Nanobody substitutions against a putative bacterial pterin-4-alpha-carbinolamine dehydratase

The target is a bacterial protein annotated as a putative pterin-4-alpha-carbinolamine dehydratase. Its site combines several strands with neighbouring loops and helices.

Target sequence: MTIQPASDQHLQAFLNSHPHWTVHNQKLHGQWVFENFVQAFAFMTAVALTAEAANHHPDWSNQYQRVTIDLTTHEAGGITQRDFELAEQIDRIVDHFQQGK

Starting nanobody: QVQLQESGGGLVQPGGSLRLSCAASGFTLSDMPLRWYRQAPGEEREFVAFIDWDGEIINYADSVKGRFTISRDNGKNTLYLQMNSLKPEDTAVYFCVAQERVGPLSWGQGTQVTVSS

In silico complex, binder last:
């Protein structure tokens, strides 16, 4: 089955229920500010392990305690279900850090 | 504790305009991504608009593109939504949403917008 970009309706539904994410340049875009660099790096490490297990990797950057993540499926030319799934996993990782871990 | 207060809602005719404001107390908005969501009776909350902390990244739901403008004034600690060419479909309670650091999102109480003849 060929991976297809999400419809506008599916994308809108995702944004409705996942308010940490937005769309920028045809990528899912999220940004988080952590208490310090150590927590930002720990978050990135957890995301990296999850991304490798899913064989789907973010386009991301880090400046001090800020982490910016962009998700897209390059071979599909846009945002796909693979991006939604990784974004949901990232949300769960973020929730873990919100609880003080 | 973060508190968000929306204002500027009301009754307006189709084709009319409103400007919503959202003021924060207990914290400063300047380092936060900000959002507007809306909810019509009996429906799920719907994404409307997004603006990043410095205004460089802005996104709109397709249904409002070209009609609504999100903006922020960090000097006044306030988020705005300018709504033009209003349609009955825009009738909803409008919420501002702020994301302080890694933590729960902060939602305002909402302001009612009603577009009707």
């Amino acid at each position: 089955m060929t991976i297809q970009p999400a419809s506008d309706q599916h994308l809108q539904a995702f944004l409705n229920s996942h308010p940490h994410w937005t769309v920028h340049n045809q990528k899912l875009h999220g940004q988080w500010v952590f208490e310090n660099f150590v927590q930002a790096f720990a978050f990135m490490t957890a995301v990296a392990l999850t991304a490798e297990a899913a064989n789907h990797h973010p386009d991301w950057s880090n400046q001090y305690q800020r982490v910016t993540i962009d998700l897209t499926t390059h071979e599909a030319g846009g945002i796909t279900q693979r991006d939604f799934e990784l974004a949901e996993q990232i949300d769960r990782i973020v929730d873990h850090f919100q609880q003080g871990k | 504790q973060v508190q968000l207060q929306e204002s500027g809602g009301g009754l307006v005719q189709p084709g009319g305009s409103l400007r919503l404001s959202c003021a924060a107390s207990g914290f400063t908005l300047s380092d936060m991504p900000l959002r507007w969501y809306r909810q019509a009776p009996g429906e799920e909350r719907e994404f409307v608009a997004f603006i990043d902390w410095d205004g460089e990244i802005i996104n709109y739901a397709d249904s409002v593109k070209g009609r609504f403008t999100i903006s922020r004034d960090n000097g006044k600690n306030t988020l705005y939504l300018q709504m033009n060419s209003l349609k009955p479909e825009d009738t909803a309670v409008y919420f501002c949403v702020a994301q302080e650091r890694v933590g729960p999102l902060s939602w305002g109480q909402g302001t009612q917008v009603t577009v009707s003849s």

Every structure and binding effect here is computed, not measured. Numbering runs sequentially along each chain rather than by an antibody scheme, and residues are the nanobody's unless marked as the target's. Each step modifies the incumbent, the best design so far.

1. Phe50 in CDR2 rests against target Thr22. What does Phe50 to Pro do? Result: Predicted affinity falls sharply. Proline still touches that threonine, but hydrogen bonds from Asn59 to target Thr22 and Arg101 to the target Phe34 backbone disappear. Lacking a backbone NH, proline may distort the strand supporting CDR2.

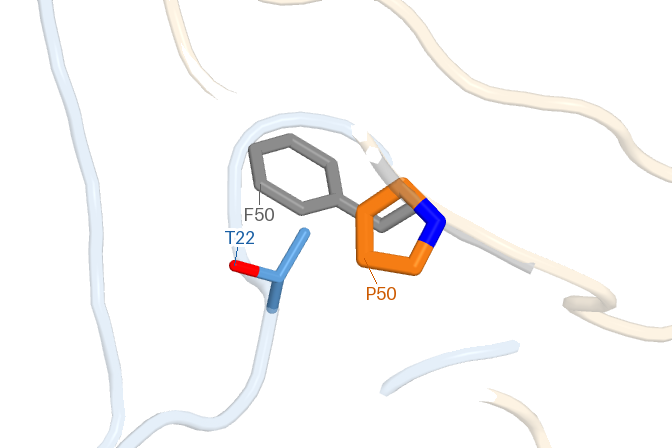
Phe50 to Pro beside target Thr22, with the old side chain gray, the new one orange and the target blue. Each close-up shows one of several predicted models, with close polar atoms joined by dashes; a bond that most other predictions lack is treated as absent in the text.

2. Trp53 in CDR2 only grazes target Gln31 and Arg66. How does Trp53 to Tyr compare? Result: Predicted affinity is about unchanged, and the incumbent stays. Tyrosine settles against both residues, suggesting that either aromatic ring serves here.

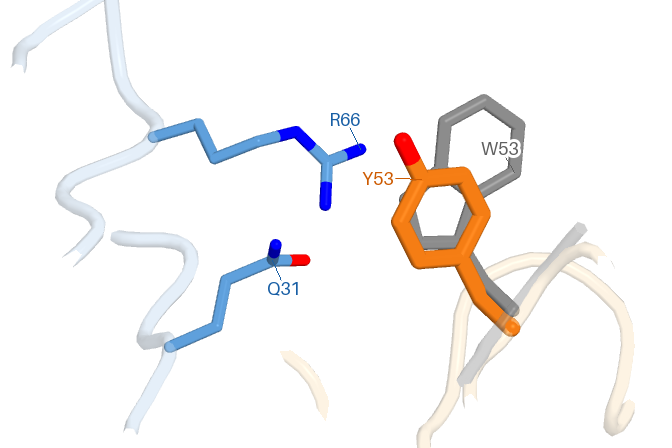
Trp53 to Tyr near target Gln31 and Arg66.

3. Glu56 in CDR2 makes no lasting target contact. Does Glu56 to Asp matter? Result: It comes out ahead in the prediction and becomes the incumbent. Asp56 makes no lasting contact either, but Asp31 gains a salt bridge to target Arg66, Pro33 meets target Gln31 and Phe50 meets target His29. Val102 loses its backbone hydrogen bond to target Val33. The benefit seems indirect, perhaps through loop shape.

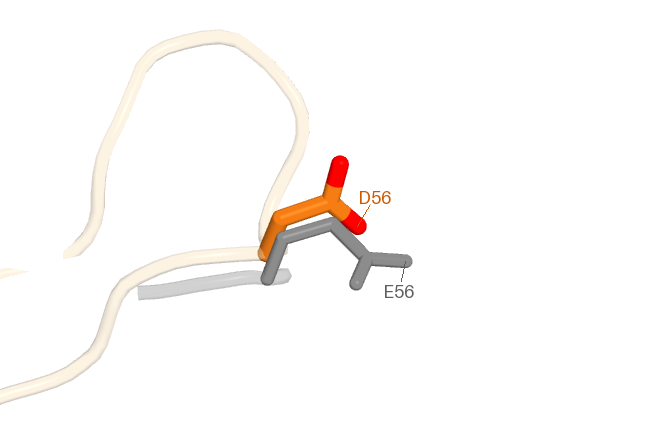
Glu56 to Asp, with no target residue near enough to draw.

4. Pro104 in CDR3 lies against target Gln98. What follows from Pro104 to Arg? Result: The substitution is predicted to boost binding and is kept. Arginine hardly reaches that glutamine, but Gln99 gains a hydrogen bond to the target Gln31 backbone, while the recent Pro33 and Phe50 contacts fade. Removing the rigid proline may let CDR3 settle differently.

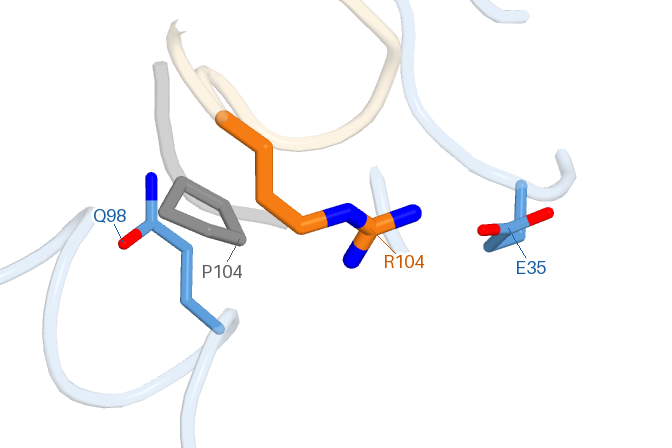
Pro104 to Arg near target Glu35 and Gln98.

5. In the incumbent, Val102 in CDR3 hydrogen-bonds through its backbone to target Val33 and Gln98, and nestles among target Phe34, Glu35, Phe97 and Gln98. What about Val102 to Asn? Result: It is expected to be a much weaker binder. No reliable binding arrangement emerges. A polar amide is probably poorly suited to a spot lined by two phenylalanines.

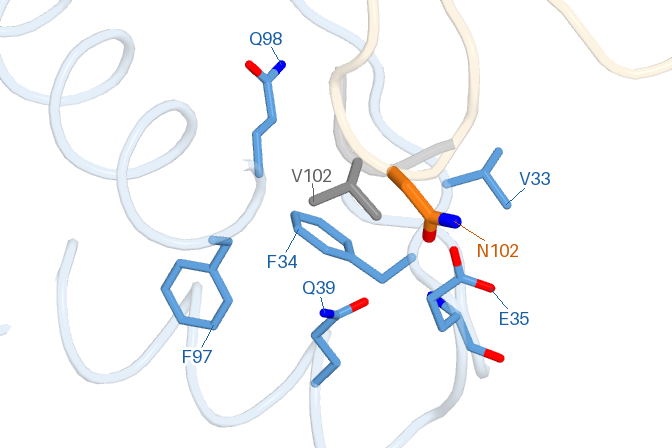
Val102 to Asn, overlaid on the earlier design's pose, near target Val33, Phe34, Phe97 and Gln98.

6. Asp31 in CDR1 forms a salt bridge with target Arg66, while Glu100 in CDR3 has no steady contact. What do Asp31 to Asn and Glu100 to Leu do together? Result: Predicted affinity rises, and both are carried forward. Asn31 hydrogen-bonds to that arginine, and Leu100 has no steady partner. Arg101 trades its bond to the target Phe34 backbone for a salt bridge with target Glu35, while Trp53 and Arg104 gain hydrogen bonds to target Gln31 and Gln98 respectively. Shedding negative charge may help near target Glu35, but neither substitution can be credited alone.

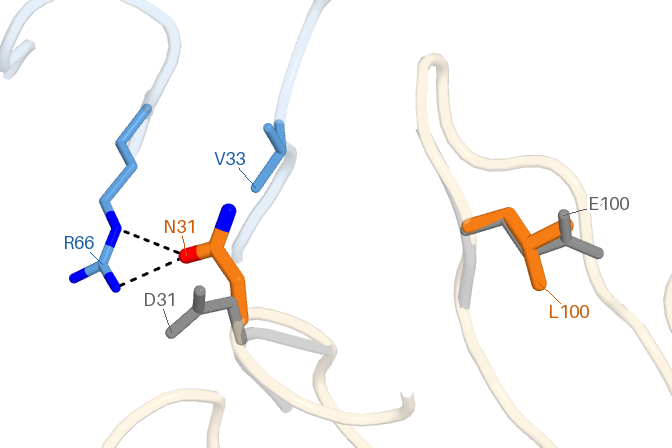
Asp31 to Asn and Glu100 to Leu, with target Val33 and Arg66.

7. In CDR2, Asp52 hydrogen-bonds to target Gln31 and Asn59 to target Thr22. How do Asp52 to Tyr and Asn59 to Gln fare? Result: The pair comes out far behind in the prediction. Tyr52 bonds to target His29 and Gln31, but Gln59 only leans on target Val23. Trp53 loses its backbone bond to target Gln31, and Asn31 its bond to target Arg66. The larger side chains may displace their neighbours.

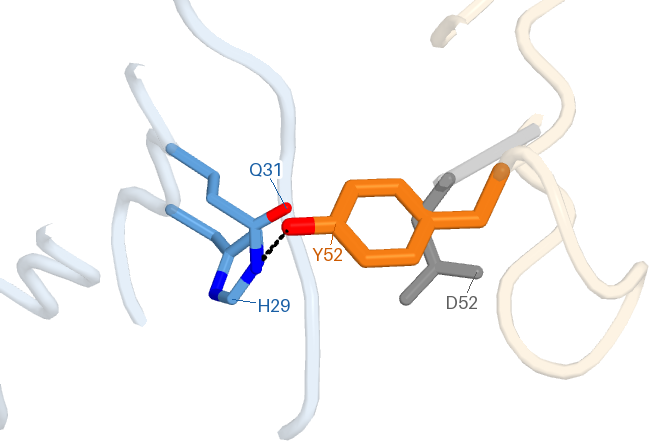
Asp52 to Tyr beside target His29 and Gln31.

8. Asp52 bonds to target Gln31, and the Gly103 backbone in CDR3 to target His20 and Gln98. What happens with Asp52 to Asn and Gly103 to Val? Result: They are predicted to weaken binding greatly. Asn52 scarcely meets target Gln31, and Trp53 loses its hydrogen bonds there. Val103 touches target Phe97 but gives up glycine's bonds. Either the missing charge or the branched bulk could be responsible.

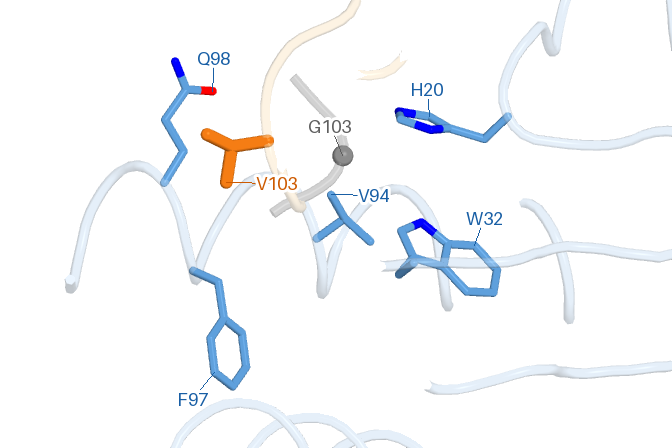
Gly103 to Val among target His20, Trp32, Val94, Phe97 and Gln98.

9. Gln99 in CDR3 touches target His20 and bonds to the backbone of target Gln31, also Asp52's partner. What comes of Asp52 to Thr with Gln99 to His? Result: Predicted affinity falls steeply. Thr52 touches target Gln31 without a hydrogen bond, His99 bonds to the target Pro19 backbone instead, and Asp54 loses its salt bridge to target Arg66. The polar network around target Gln31 appears to loosen.

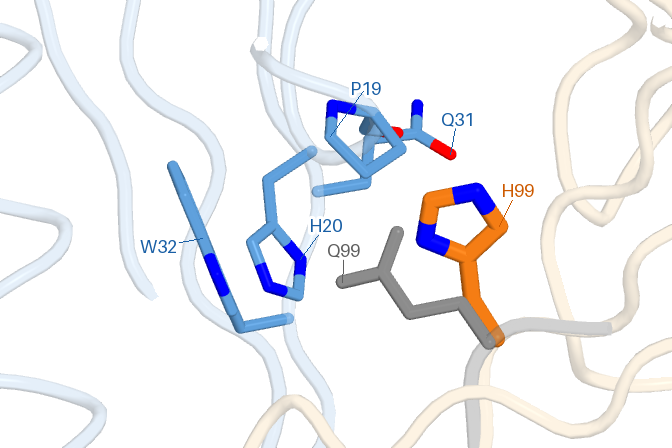
Gln99 to His near target Pro19, His20, Gln31 and Trp32.

10. Pro33 in CDR1 just brushes target Gln31. What is the effect of Pro33 to Leu? Result: It is predicted to diminish binding. Leucine makes fuller contact with that glutamine, but Asp52 and the Trp53 backbone lose their bonds to it. The added bulk probably crowds out better partners.

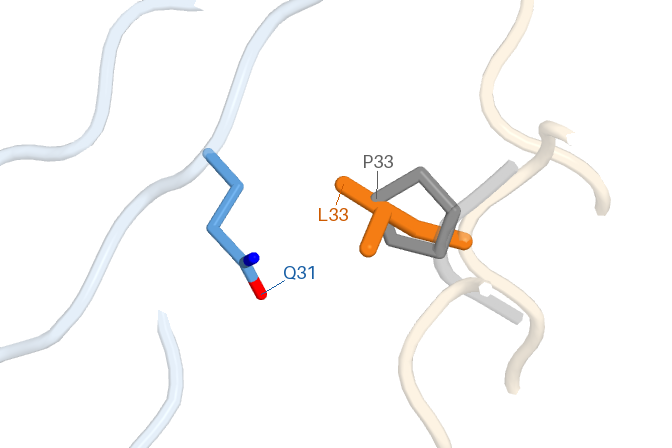
Pro33 to Leu beside target Gln31.

11. Asp52 holds target Gln31, and Gly103 holds target His20 and Gln98. How does Asp52 to Tyr with Gly103 to Arg perform? Result: A far weaker binder is expected. The complex cannot be modelled with confidence. Two large side chains may overfill close-fitting positions, though their effects cannot be separated.

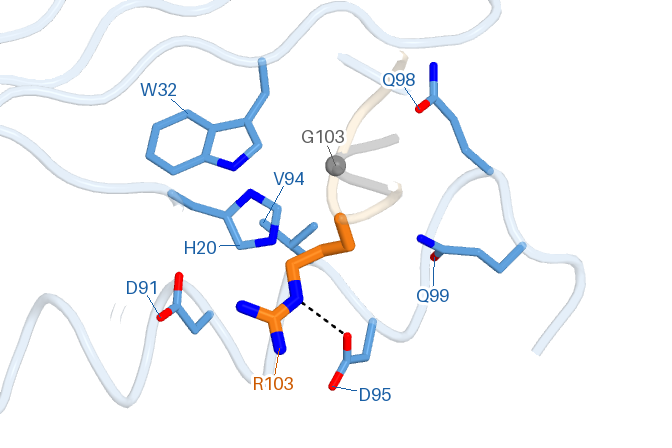
Gly103 to Arg near target His20, Trp32, Val94, Asp95 and Gln98.

12. Trp53 now bonds to target Gln31 and also covers target Trp32, Val33 and Arg66, while Ile57 in CDR2 touches target His24 and His29. What about Trp53 to Glu and Ile57 to Val? Result: This design comes out behind in the prediction. Glu53 forms a salt bridge with target Arg66, Val57 reaches only target His24, and Asn31 and Asp52 lose their hydrogen bonds. A charge pair apparently cannot make up for the lost contact surface.

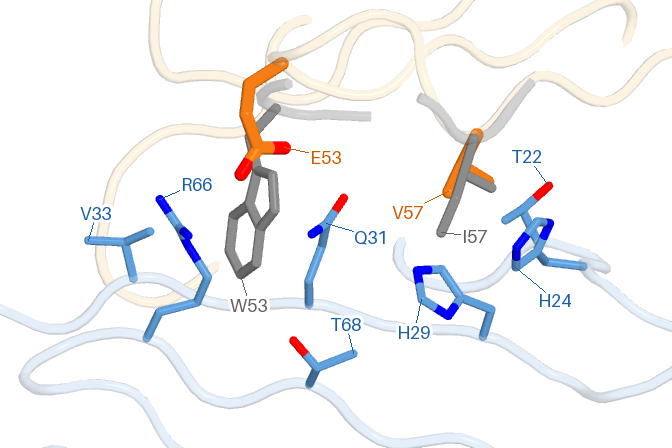
Trp53 to Glu and Ile57 to Val, with target His24, His29, Gln31, Val33 and Arg66.

13. Arg35, at the edge of CDR1, lies on target Pro19 and His20 and bonds to their backbone; Gly103 bonds to target His20 and Gln98. What do Arg35 to Lys and Gly103 to Leu bring? Result: Predicted affinity falls. Lys35 bonds to the backbone of target Pro19 and Trp21 but lacks arginine's packing. Leu103 fits against target Trp32, Phe34 and Val94, yet it and Gln99 both lose target His20. Poorer engagement of that histidine may outweigh the new hydrophobic contacts.

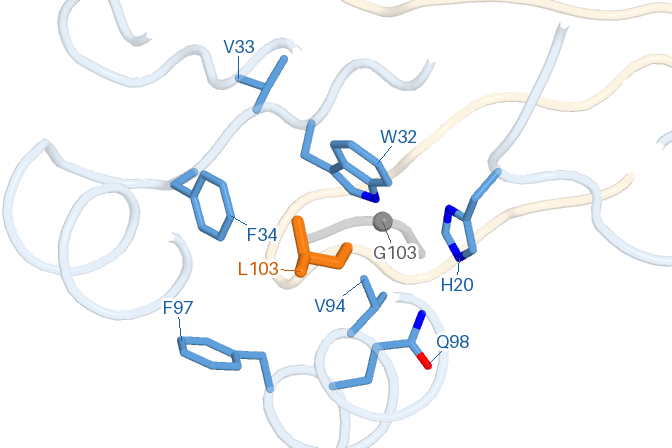
Gly103 to Leu among target His20, Trp32, Phe34, Val94 and Gln98.

14. Leu105 in CDR3 sits against target Pro19 and His20. Does Leu105 to Ile make a difference? Result: The two are about level in the prediction, so leucine stays. Isoleucine makes the same contacts, suggesting that this surface accepts either hydrophobic shape.

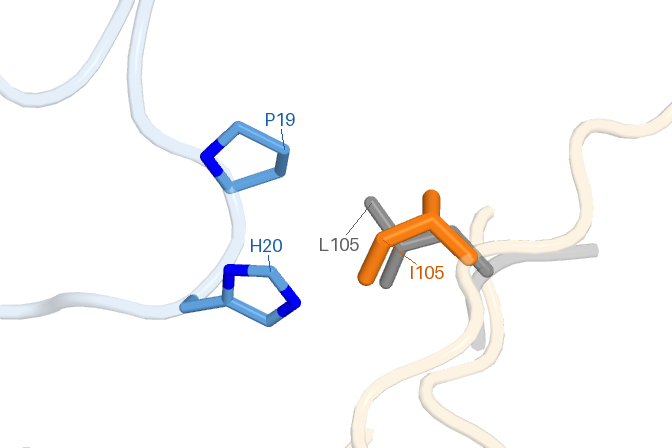
Leu105 to Ile beside target Pro19 and His20.

15. Val102 occupies the spot by target Phe34 and Phe97. What happens on changing Val102 to Gly? Result: The substitution is predicted to weaken binding. The backbone bond to target Val33 survives, but the side-chain packing vanishes, as does Arg101's salt bridge. Together with the asparagine variant, this suggests that the position needs nonpolar bulk.

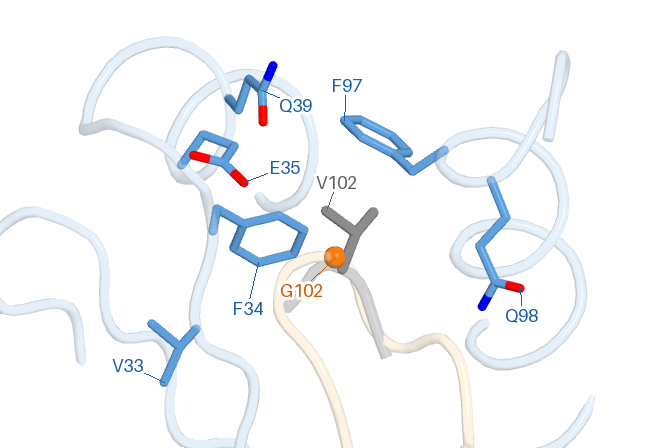
Val102 to Gly near target Val33, Phe34, Phe97 and Gln98.

16. Asn31 hydrogen-bonds to target Arg66, and Arg104 lies along target Gln98, bonding to its backbone. How do Asn31 to Ser and Arg104 to Lys compare? Result: The variant is expected to be a weaker binder. Ser31 only skims target Val33 and Arg66, and Lys104 finds no lasting partner. Either lost hydrogen bond could contribute.

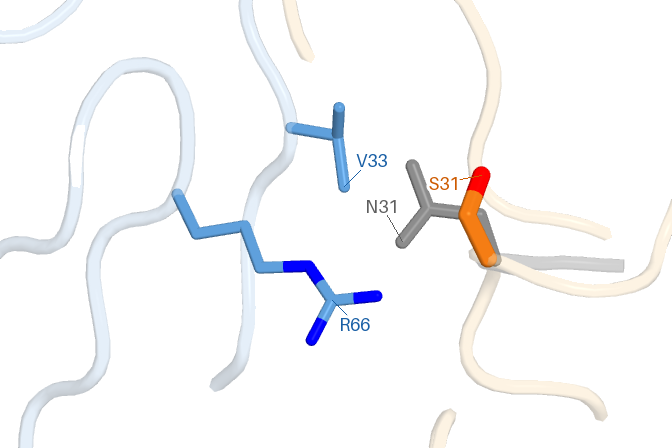
Asn31 to Ser near target Val33 and Arg66.

17. Asn59 hydrogen-bonds to target Thr22. What does Asn59 to Leu do? Result: It is predicted to diminish binding. Leucine rests on target Thr22 and His24 but cannot form that bond, and Trp53 and Arg101 each lose a polar contact. The threonine seems to prefer a short polar partner.

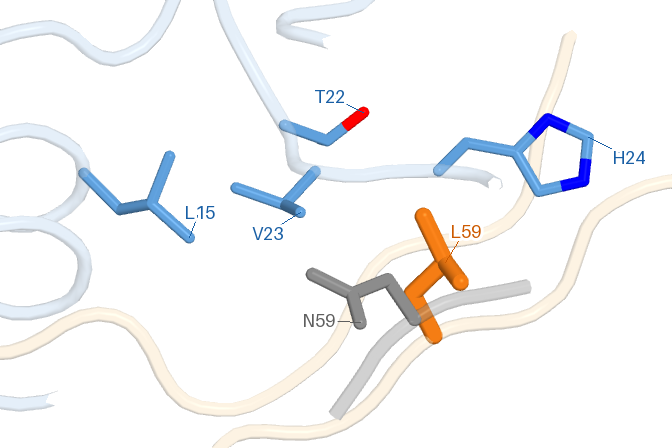
Asn59 to Leu near target Thr22, Val23 and His24.

18. Asn31 bonds to target Arg66, and Arg101 in CDR3 pairs with target Glu35. What follows from Asn31 to Gly with Arg101 to Leu? Result: Predicted affinity holds roughly steady, leaving the incumbent in place. Gly31 makes only glancing contact, while Leu101 lies against target Val33. The lost polar links may be dispensable, or the new packing may offset them.

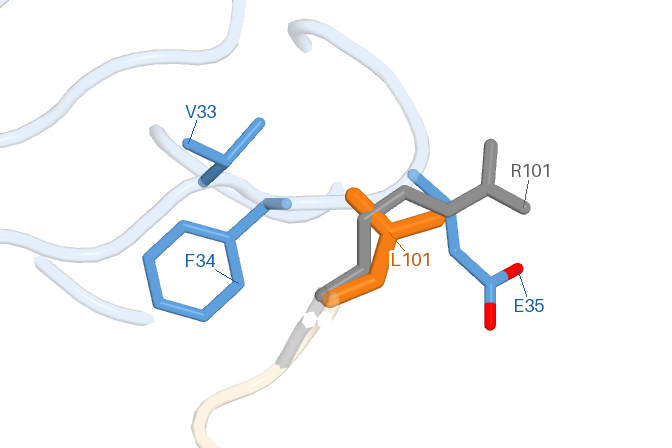
Arg101 to Leu near target Val33, Phe34 and Glu35.

The best design overall comes from step 6 and carries Asp31 to Asn, Glu56 to Asp, Glu100 to Leu and Pro104 to Arg. It is expected to be a much stronger binder than the starting nanobody.

Final nanobody: QVQLQESGGGLVQPGGSLRLSCAASGFTLSNMPLRWYRQAPGEEREFVAFIDWDGDIINYADSVKGRFTISRDNGKNTLYLQMNSLKPEDTAVYFCVAQLRVGRLSWGQGTQVTVSS

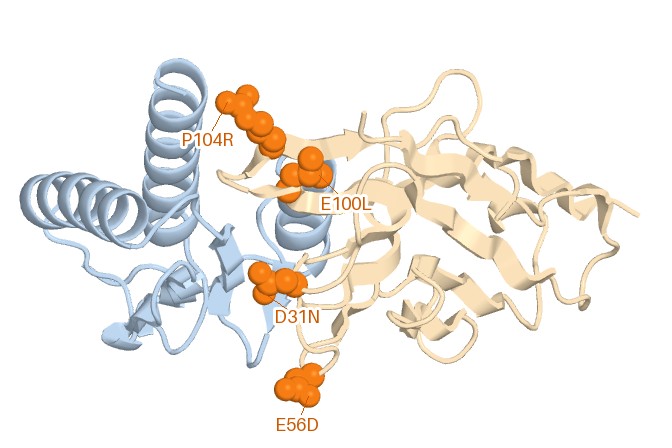
The final complex, with the target pale blue, the nanobody pale orange and the changed side chains as orange spheres.

What does this target want from a binder? The predictions favor a nonpolar valine at 102 against target Phe34 and Phe97, with its backbone paired to target Val33. Around target Gln31 they favor Pro33, an aromatic ring at 53 and Asp52, and at target Thr22, Phe50 and the short polar Asn59. Target Pro19 and His20 suit Arg35, Gln99 and leucine or isoleucine at 105, while Gly103 and Arg104 hold target Gln98. Framework residues Tyr37, Glu46, Phe47 and Trp107, all untested, cover the stretch from target Gln12 to Pro19.

The predictions argue against proline at 50, asparagine or glycine at 102, and leucine at 33 or 59. Replacing Asp52 or Gly103 also looks risky, although those positions, like 35 and 99, are changed only in pairs. Positions 31 and 101 appear more forgiving. Overall, the modelling favors preserving the hydrogen-bond network while adjusting loop residues at its margins.